Interviewer: The target is nicotinamidase from Neokomagataea: MPSYSQAALLIIDVQNDFLPGGTLAVAGGDAIIAPINDLLKADWATIIATKDWHPVNHCSFKQHGGPWPTHCVAATHGAAFPDTLMTDKIHHIVHKGLDPKCDSYSAFFDNERIHSTGLKGLLSGLEIEELHICGLALDVCVKATIDDALENGFKVTLHSPASKGLTPDPTPLLESFSQQGVTIR

The starting binder is: GEREKAERRNRIIERMLKKGEYAALLRAAKIDAADKDPAKVKEVEDELKEQMAKGNEEKIEEIIKEVVLN

Modelled complex:
Amino acid sequence: MPSYSQAALLIIDVQNDFLPGGTLAVAGGDAIIAPINDLLKADWATIIATKDWHPVNHCSFKQHGGPWPTHCVAATHGAAFPDTLMTDKIHHIVHKGLDPKCDSYSAFFDNERIHSTGLKGLLSGLEIEELHICGLALDVCVKATIDDALENGFKVTLHSPASKGLTPDPTPLLESFSQQGVTIR
Amino acid sequence: GEREKAERRNRIIERMLKKGEYAALLRAAKIDAADKDPAKVKEVEDELKEQMAKGNEEKIEEIIKEVVLN
């Protein structure tokens, strides 16, 4: 098994509502679970999974002015990890999007840049220097997380087989990440 | 209220445009079109995909404002 003694694996929003059958599904997103389970076998310094974790009155929902159907409501099946994800190796879960008035795409900060999720402090305390990122959606929460990771000085590797986006063609986005110094695996 | 919801939607859409999240904007526009005028969903999808392929940011914004903000 590969060893990543100074790297964290960061699994973004692999939740039932973002998978086929969910309320805000990413088409083909279930294909990333097997690659993620393979990544979970490596010897990471830590493994962190994020969850969208919304109150019922969240601003991202259509009935409250947002663009999306109701999704990832805290403590519901929609917000849960799929049964097929090997969650026993996850060391930390970071919830995001809890404030009814603000969404939080990035694993690091809300969309208004007002509140941190606490992830930066956790990574700092564990002396993590490199982030390996995967999950959903490549062109939304994963992208926002990569942008913030780079801004905060982390070395970033994106695992593209373990990531899926809303775009049918991720190539321009992957090229953009590479130009910004992200290693694409 | 309705004014607060409209202002929130506008801020969210503007953020998505600024970040270049076009696939997400397409998804949001299709959801909104299905609510308001289901017969136009295909038309909105086709026009947005065409303008996204061209990189025509002004036209994308115009279409989104027509469908989502209106």
């Amino acid at each position: 098994m590969p060893s990543y003694s100074q790297a964290a694996l960061l699994i973004i929003d692999v939740q039932n509502d973002f998978l086929p059958g969910g309320t805000l599904a990413v088409a083909g997103g279930d294909a990333i679970i097997a690659p993620i389970n393979d990544l979970l076998k490596a010897d990471w310094a830590t493994i962190i999974a994020t969850k969208d974790w919304h109150p019922v009155n969240h601003c991202s929902f259509k009935q409250h002015g947002g663009p999306w159907p109701t999704h990832c409501v805290a403590a519901t099946h929609g917000a849960a990890f799929p049964d097929t994800l090997m969650t026993d190796k996850i060391h930390h879960i970071v919830h995001k999007g809890l404030d009814p008035k603000c969404d939080s795409y990035s694993a690091f900060f809300d969309n208004e840049r007002i509140h941190s999720t606490g992830l930066k402090g956790l990574l700092s305390g564990l002396e993590i220097e490199e982030l390996h990122i995967c999950g959903l959606a490549l062109d939304v929460c994963v992208k926002a997380t990569i942008d913030d990771a780079l801004e905060n000085g982390f070395k970033v590797t994106l695992h593209s087989p373990a990531s899926k986006g809303l775009t049918p063609d991720p190539t321009p986005l992957l090229e953009s990440f590479s130009q910004q110094g992200v290693t694409i695996r | 209220g309705e004014r607060e919801k409209a202002e929130r939607r506008n801020r969210i859409i503007e953020r998505m445009l600024k970040k270049g999240e076009y696939a997400a904007l397409l998804r949001a526009a299709k959801i909104d079109a299905a609510d308001k005028d289901p017969a136009k969903v295909k038309e909105v999808e086709d026009e947005l995909k065409e303008q996204m392929a061209k990189g025509n940011e002004e036209k994308i914004e115009e279409i989104i404002k027509e469908v989502v903000l209106n």

Designer: All structures and outcomes here are computed predictions, untested by experiment.

Interviewer: Does R8W+R9F make a stronger binder than the start, a weaker one, or neither?

Designer: Much weaker, by prediction. In the binder's first helix, Arg8 hydrogen-bonds to the backbone of target His64, and Arg9 rests against target Gly65. The variant has no reliable placement, perhaps because rigid aromatics fit this loop poorly. The start remains the reference.

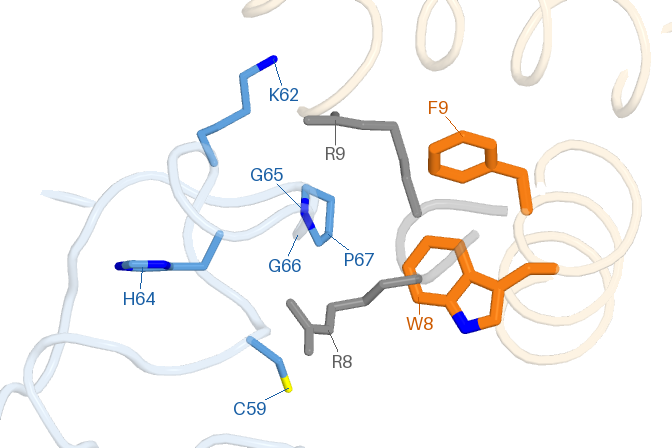
R8W+R9F overlaid on the earlier pose near target His64 and Gly65, with old side chains gray, new ones orange and target residues blue. These views use one predicted model apiece and draw its polar contacts as dashes; some don't hold up in repeat predictions, and the text doesn't count them.

Interviewer: What does R9V+R27K do to the strength of the complex?

Designer: It is predicted to weaken it greatly. Arg27, in the binder's second helix, bonds to target Ala25's backbone and lies against target Trp68. Lysine keeps the charge but lacks arginine's flat tip, while valine shortens position 9. No dependable pose emerges, and either mutation could be responsible.

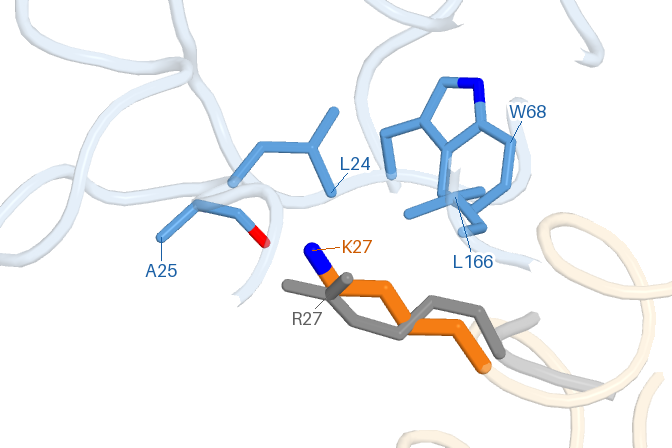
R27K overlaid on the earlier pose beside target Ala25 and Trp68.

Interviewer: Does A23S+R27H make this a weaker binder?

Designer: Yes, weaker in the prediction. Binder Ala23, early in the second helix, touches target Leu166 and Thr167. Serine adds polarity there, and histidine may be too short to replace Arg27, but the new pose is too uncertain to tell.

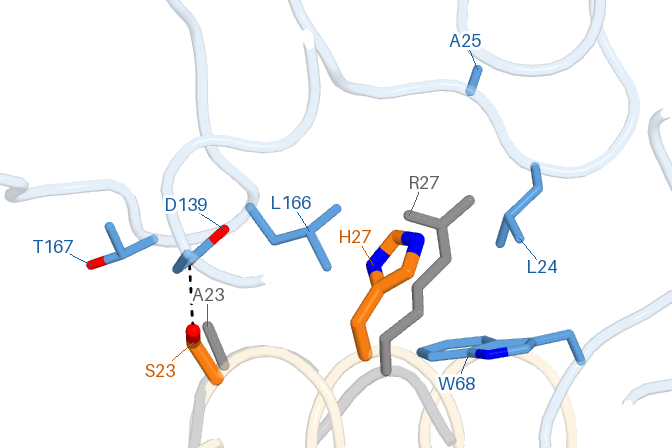
A23S+R27H near target Ala25, Trp68 and Leu166.

Interviewer: Is A23P beneficial, detrimental or neutral?

Designer: Beneficial, as modelled, and it becomes the reference. Proline keeps target Thr167 and trades Leu166 for Asp139, although binder Arg9 and Arg15 each lose a contact. Its ring may fit snugly and steady the beginning of the helix.

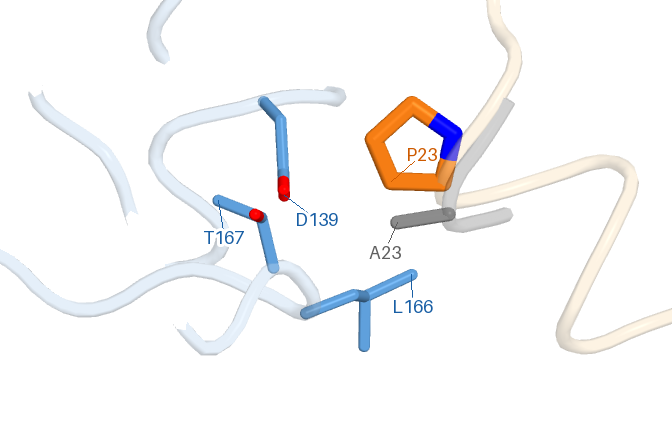
A23P beside target Asp139, Leu166 and Thr167.

Interviewer: Could K5F+R8M give a tighter hold on the target?

Designer: No, a far looser hold is predicted. Binder Lys5, in the first helix, bonds to target Gln63's backbone. Neither replacement side chain can donate a hydrogen bond as Lys5 and Arg8 do, which may be why no convincing pose appears.

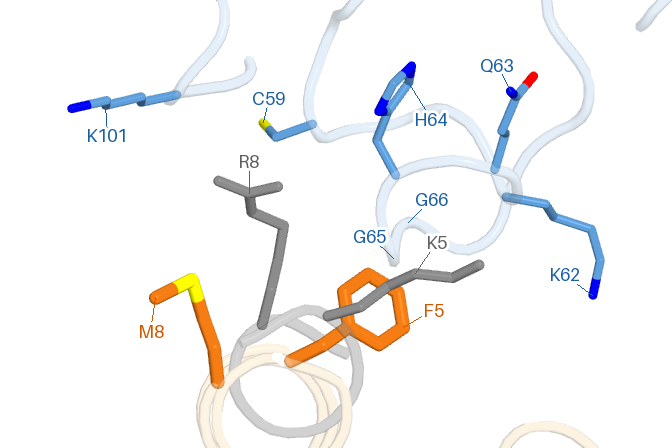
K5F+R8M overlaid on the earlier pose near target Gln63, His64 and Gly65.

Interviewer: Where does P23G+R27H fall: stronger, weaker or unchanged?

Designer: Predicted weaker. Glycine only grazes the target patch that proline covers, and probably makes the helix more flexible. Binder His27 still meets target Trp68 but loses the bond to Ala25.

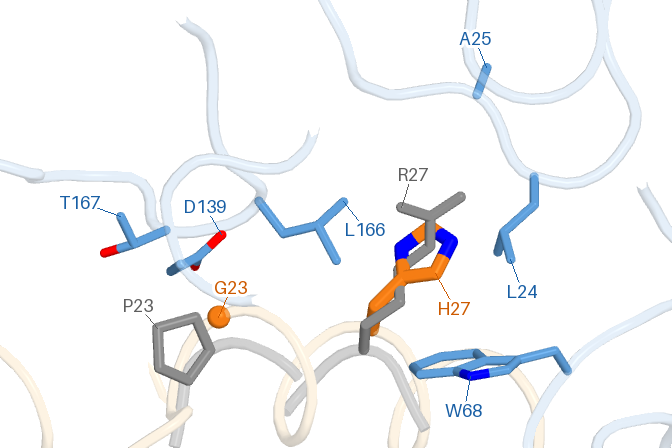
P23G+R27H near target Ala25, Trp68 and Asp139.

Interviewer: How does K5L+N10S affect the complex?

Designer: It strengthens it in the prediction, so both mutations join the reference. Leucine gives up the bond to target Gln63 but still covers His64 and Gly65, and binder Arg9 regains target Gly65. Nonpolar packing seems sufficient at position 5. Neither residue at position 10 steadily touches the target, though an indirect contribution is possible.

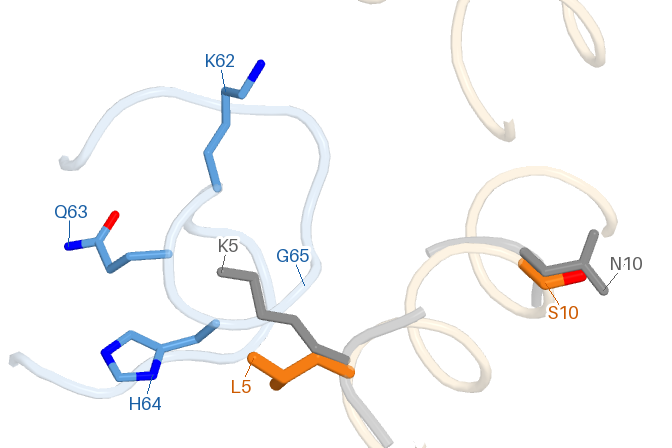
K5L+N10S near target Gln63, His64 and Gly65.

Interviewer: Would A24L+I64L weaken binding?

Designer: Yes, it is expected to. Binder Ala24 sits against target Trp68, and leucine reaches further, to Tyr105 and Val140. Binder position 64, in the fourth helix, has no lasting target contact either way. The added packing doesn't explain the decline, though binder Arg8 losing target Cys59 hints at a shifted fit.

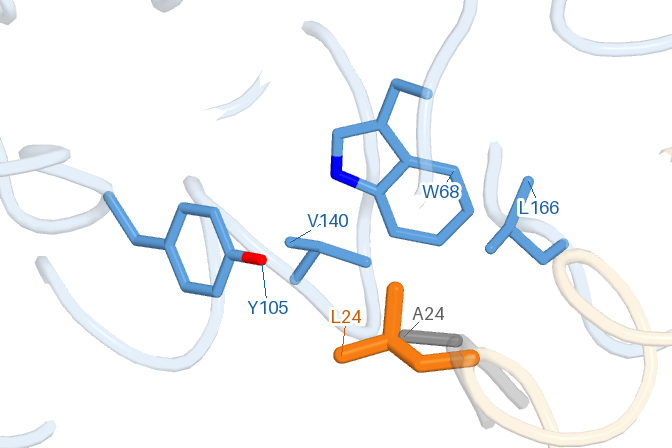
A24L beside target Trp68, Tyr105 and Val140.

Interviewer: Which label suits R27I+D32E: beneficial, detrimental or neutral?

Designer: Strongly detrimental, by prediction, with no trustworthy pose. Isoleucine cannot make Arg27's side-chain bond to target Ala25. Binder Asp32, further along the second helix, forms a salt bridge with target Lys62. Glutamate preserves that charge, so I suspect position 27 more.

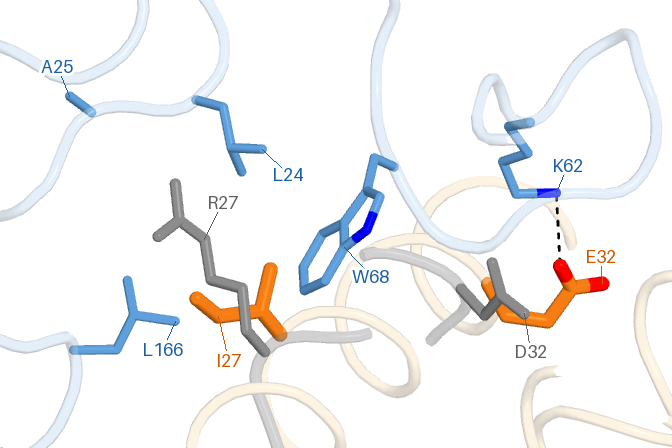
R27I+D32E near target Ala25, Lys62 and Trp68.

Interviewer: Could R8I+R9N tighten the hold?

Designer: No, the modelled hold is far looser. In the reference, binder Arg8 bonds to target His64's backbone, and Arg9 to the backbone of Lys62, Gly65 and Gly66, despite Lys62's like charge. The shorter replacements probably cannot reproduce this network, and their placement is unresolved.

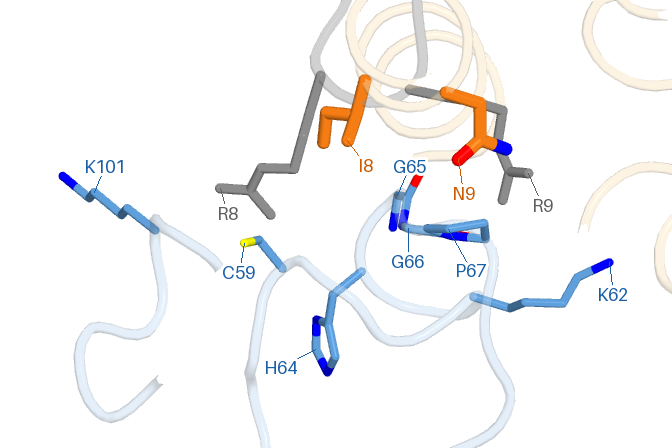
R8I+R9N overlaid on the earlier pose near target Lys62, His64 and Gly66.

Interviewer: Is Y22P+A24L stronger, weaker or the same?

Designer: Much weaker, as computed, and without a credible pose. Binder Tyr22 has no steady target contact, but another proline beside Pro23 could distort the second helix. Leucine at 24 may also crowd target Trp68.

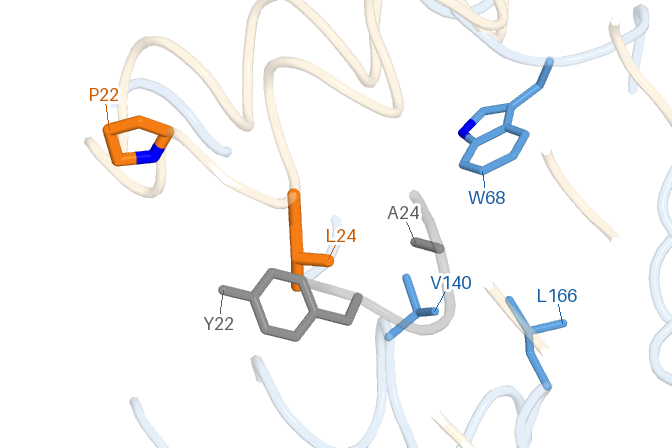
Y22P+A24L overlaid on the earlier pose near target Trp68 and Val140.

Interviewer: What does L5S+R27V do to binding?

Designer: It weakens predicted binding sharply. Serine exchanges leucine's packing for hydrogen bonds to the backbone of target His64 and Gly65. Valine touches target Trp68 and Leu166 but loses the Ala25 bond, and binder Ala28 leaves Trp68. The new bonds apparently cannot offset the losses.

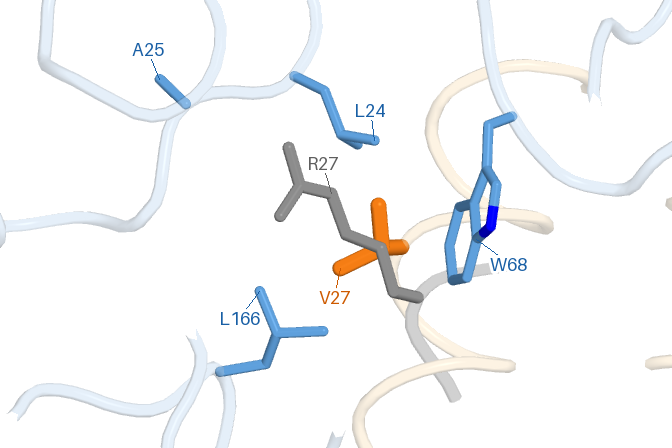
R27V beside target Ala25, Trp68 and Leu166.

Interviewer: I wonder whether R15Q+D32E makes a weaker binder.

Designer: Not weaker; it is predicted stronger and becomes the reference. In the binder's first helix, Arg15 bonds to target Asn111's backbone, whereas glutamine bonds to Glu112. Binder Glu32 keeps the salt bridge to target Lys62, perhaps with a more comfortable reach. Neither mutation can be credited alone.

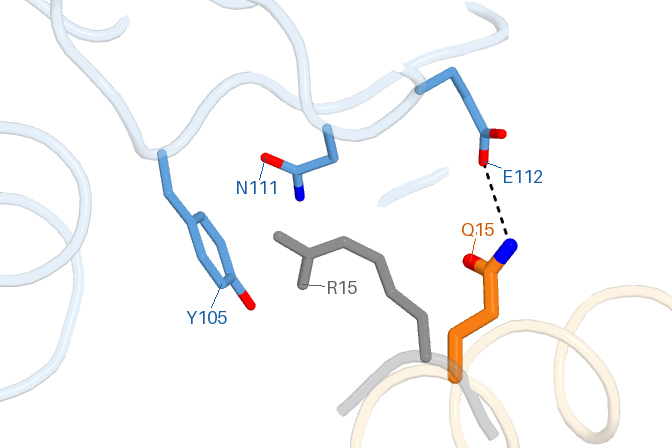
R15Q near target Asn111 and Glu112.

Interviewer: Would you call L5F+P23K beneficial, detrimental or neutral?

Designer: Severely detrimental, as predicted, with no settled pose. Phenylalanine may be too bulky where binder Leu5 meets target His64 and Gly65. Lysine could in principle pair with target Asp139, but it sacrifices the compact proline packed there.

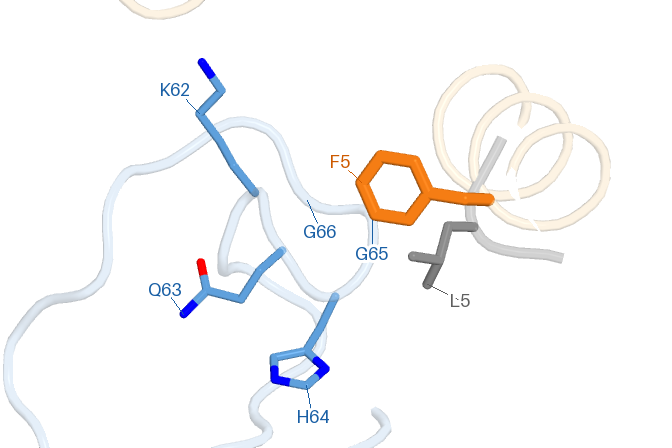
L5F overlaid on the earlier pose beside target His64 and Gly65.

Interviewer: Might Q15R+A29V give a tighter hold?

Designer: Yes, a tighter predicted hold, making this the reference. The restored Arg15 merely brushes target Glu112, so glutamine's bond seems dispensable. Position 29, in the second helix, has no steady target contact before or after. Yet binder Arg8 gains bonds to the backbone of target Cys59 and Gly65, and Arg9 to that of Lys62, suggesting an indirect improvement in seating.

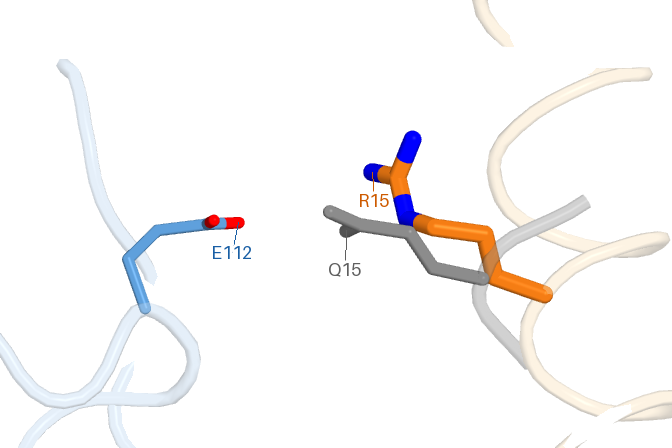
Q15R near target Glu112.

Interviewer: How would you sort R8K+R9K: stronger, weaker or unchanged?

Designer: Weaker, in the prediction. Binder Lys8 keeps only the His64 bond to the target. Lys9 retains a backbone-to-backbone bond with target Gly65 but loses those to Lys62 and Gly66, and binder Glu32's salt bridge disappears. Charge is unchanged, so arginine's broad, hydrogen-bonding tip probably matters.

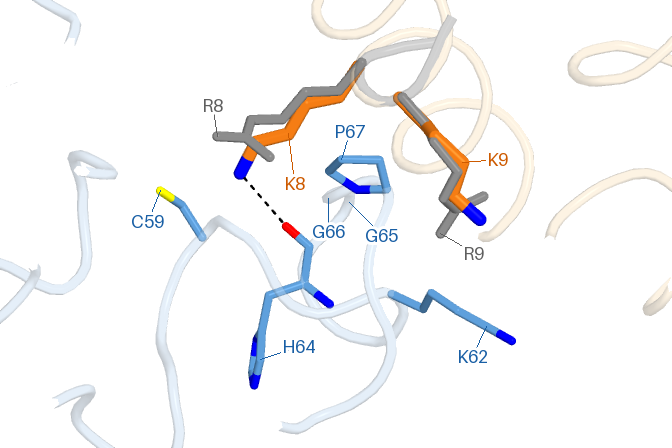
R8K+R9K near target Cys59, Lys62, His64 and Gly66.

Interviewer: What does R8E+R27Y do to the complex?

Designer: It is predicted to weaken it greatly. Glutamate cannot donate bonds to backbone carbonyls and scarcely reaches target Gly65. Tyrosine keeps the bond to target Ala25 and packs against Leu24 and Leu166, but both it and binder Ala24 lose target Trp68. Preserving that bond is evidently not enough here.

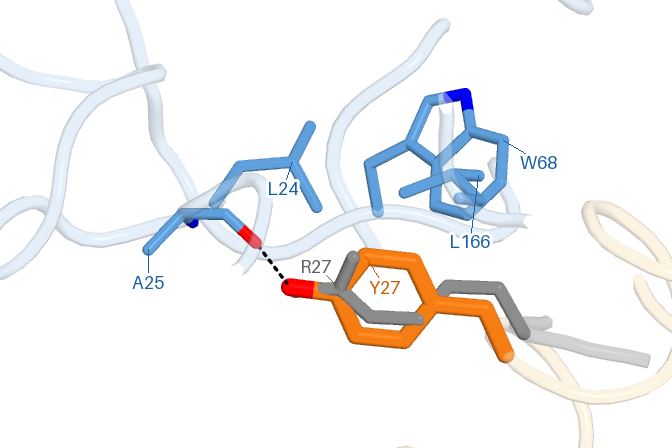
R8E+R27Y, showing position 27 near target Leu24, Ala25 and Trp68.

Interviewer: Which design comes out best?

Designer: The one carrying K5L+N10S+A23P+A29V+D32E, predicted to bind far better than the start, with a confidently modelled interface: GERELAERRSRIIERMLKKGEYPALLRAVKIEAADKDPAKVKEVEDELKEQMAKGNEEKIEEIIKEVVLN

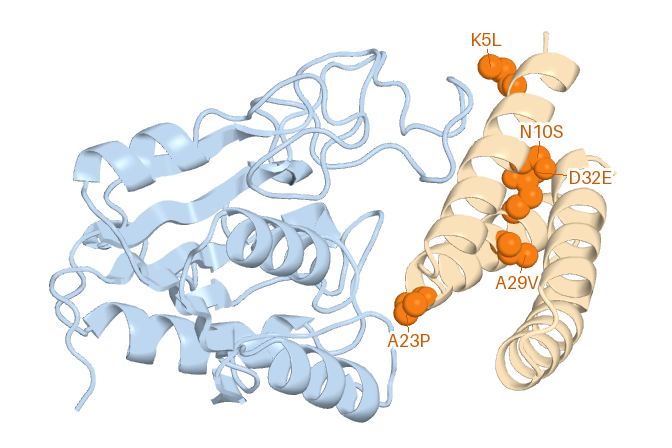
The final complex, with the target pale blue, the binder pale orange and side chains that differ from the start as orange spheres.

Interviewer: What does this target want from a binder?

Designer: The predictions favor arginines at binder positions 8 and 9, bonding to the exposed backbone of the target loop from Cys59 to Gly66, with leucine packing alongside at 5. They also favor Arg27, which both bonds to target Ala25 and lies against Trp68.

Around target Pro67, Trp68 and Pro69, the binder supplies a nonpolar surface of Ile12, Ile13, Met16, Ala24, Ala28 and Ile31, though only position 24 is varied here. Proline suits position 23, against target Asp139 and Leu166, while the acidic Glu32 and Asp35 pair with target Lys62.

The predictions argue against replacing those three arginines, even with lysine, and against phenylalanine at 5, leucine at 24 or giving up Pro23. Those mutations all come in pairs, so the blame on any single one remains an inference.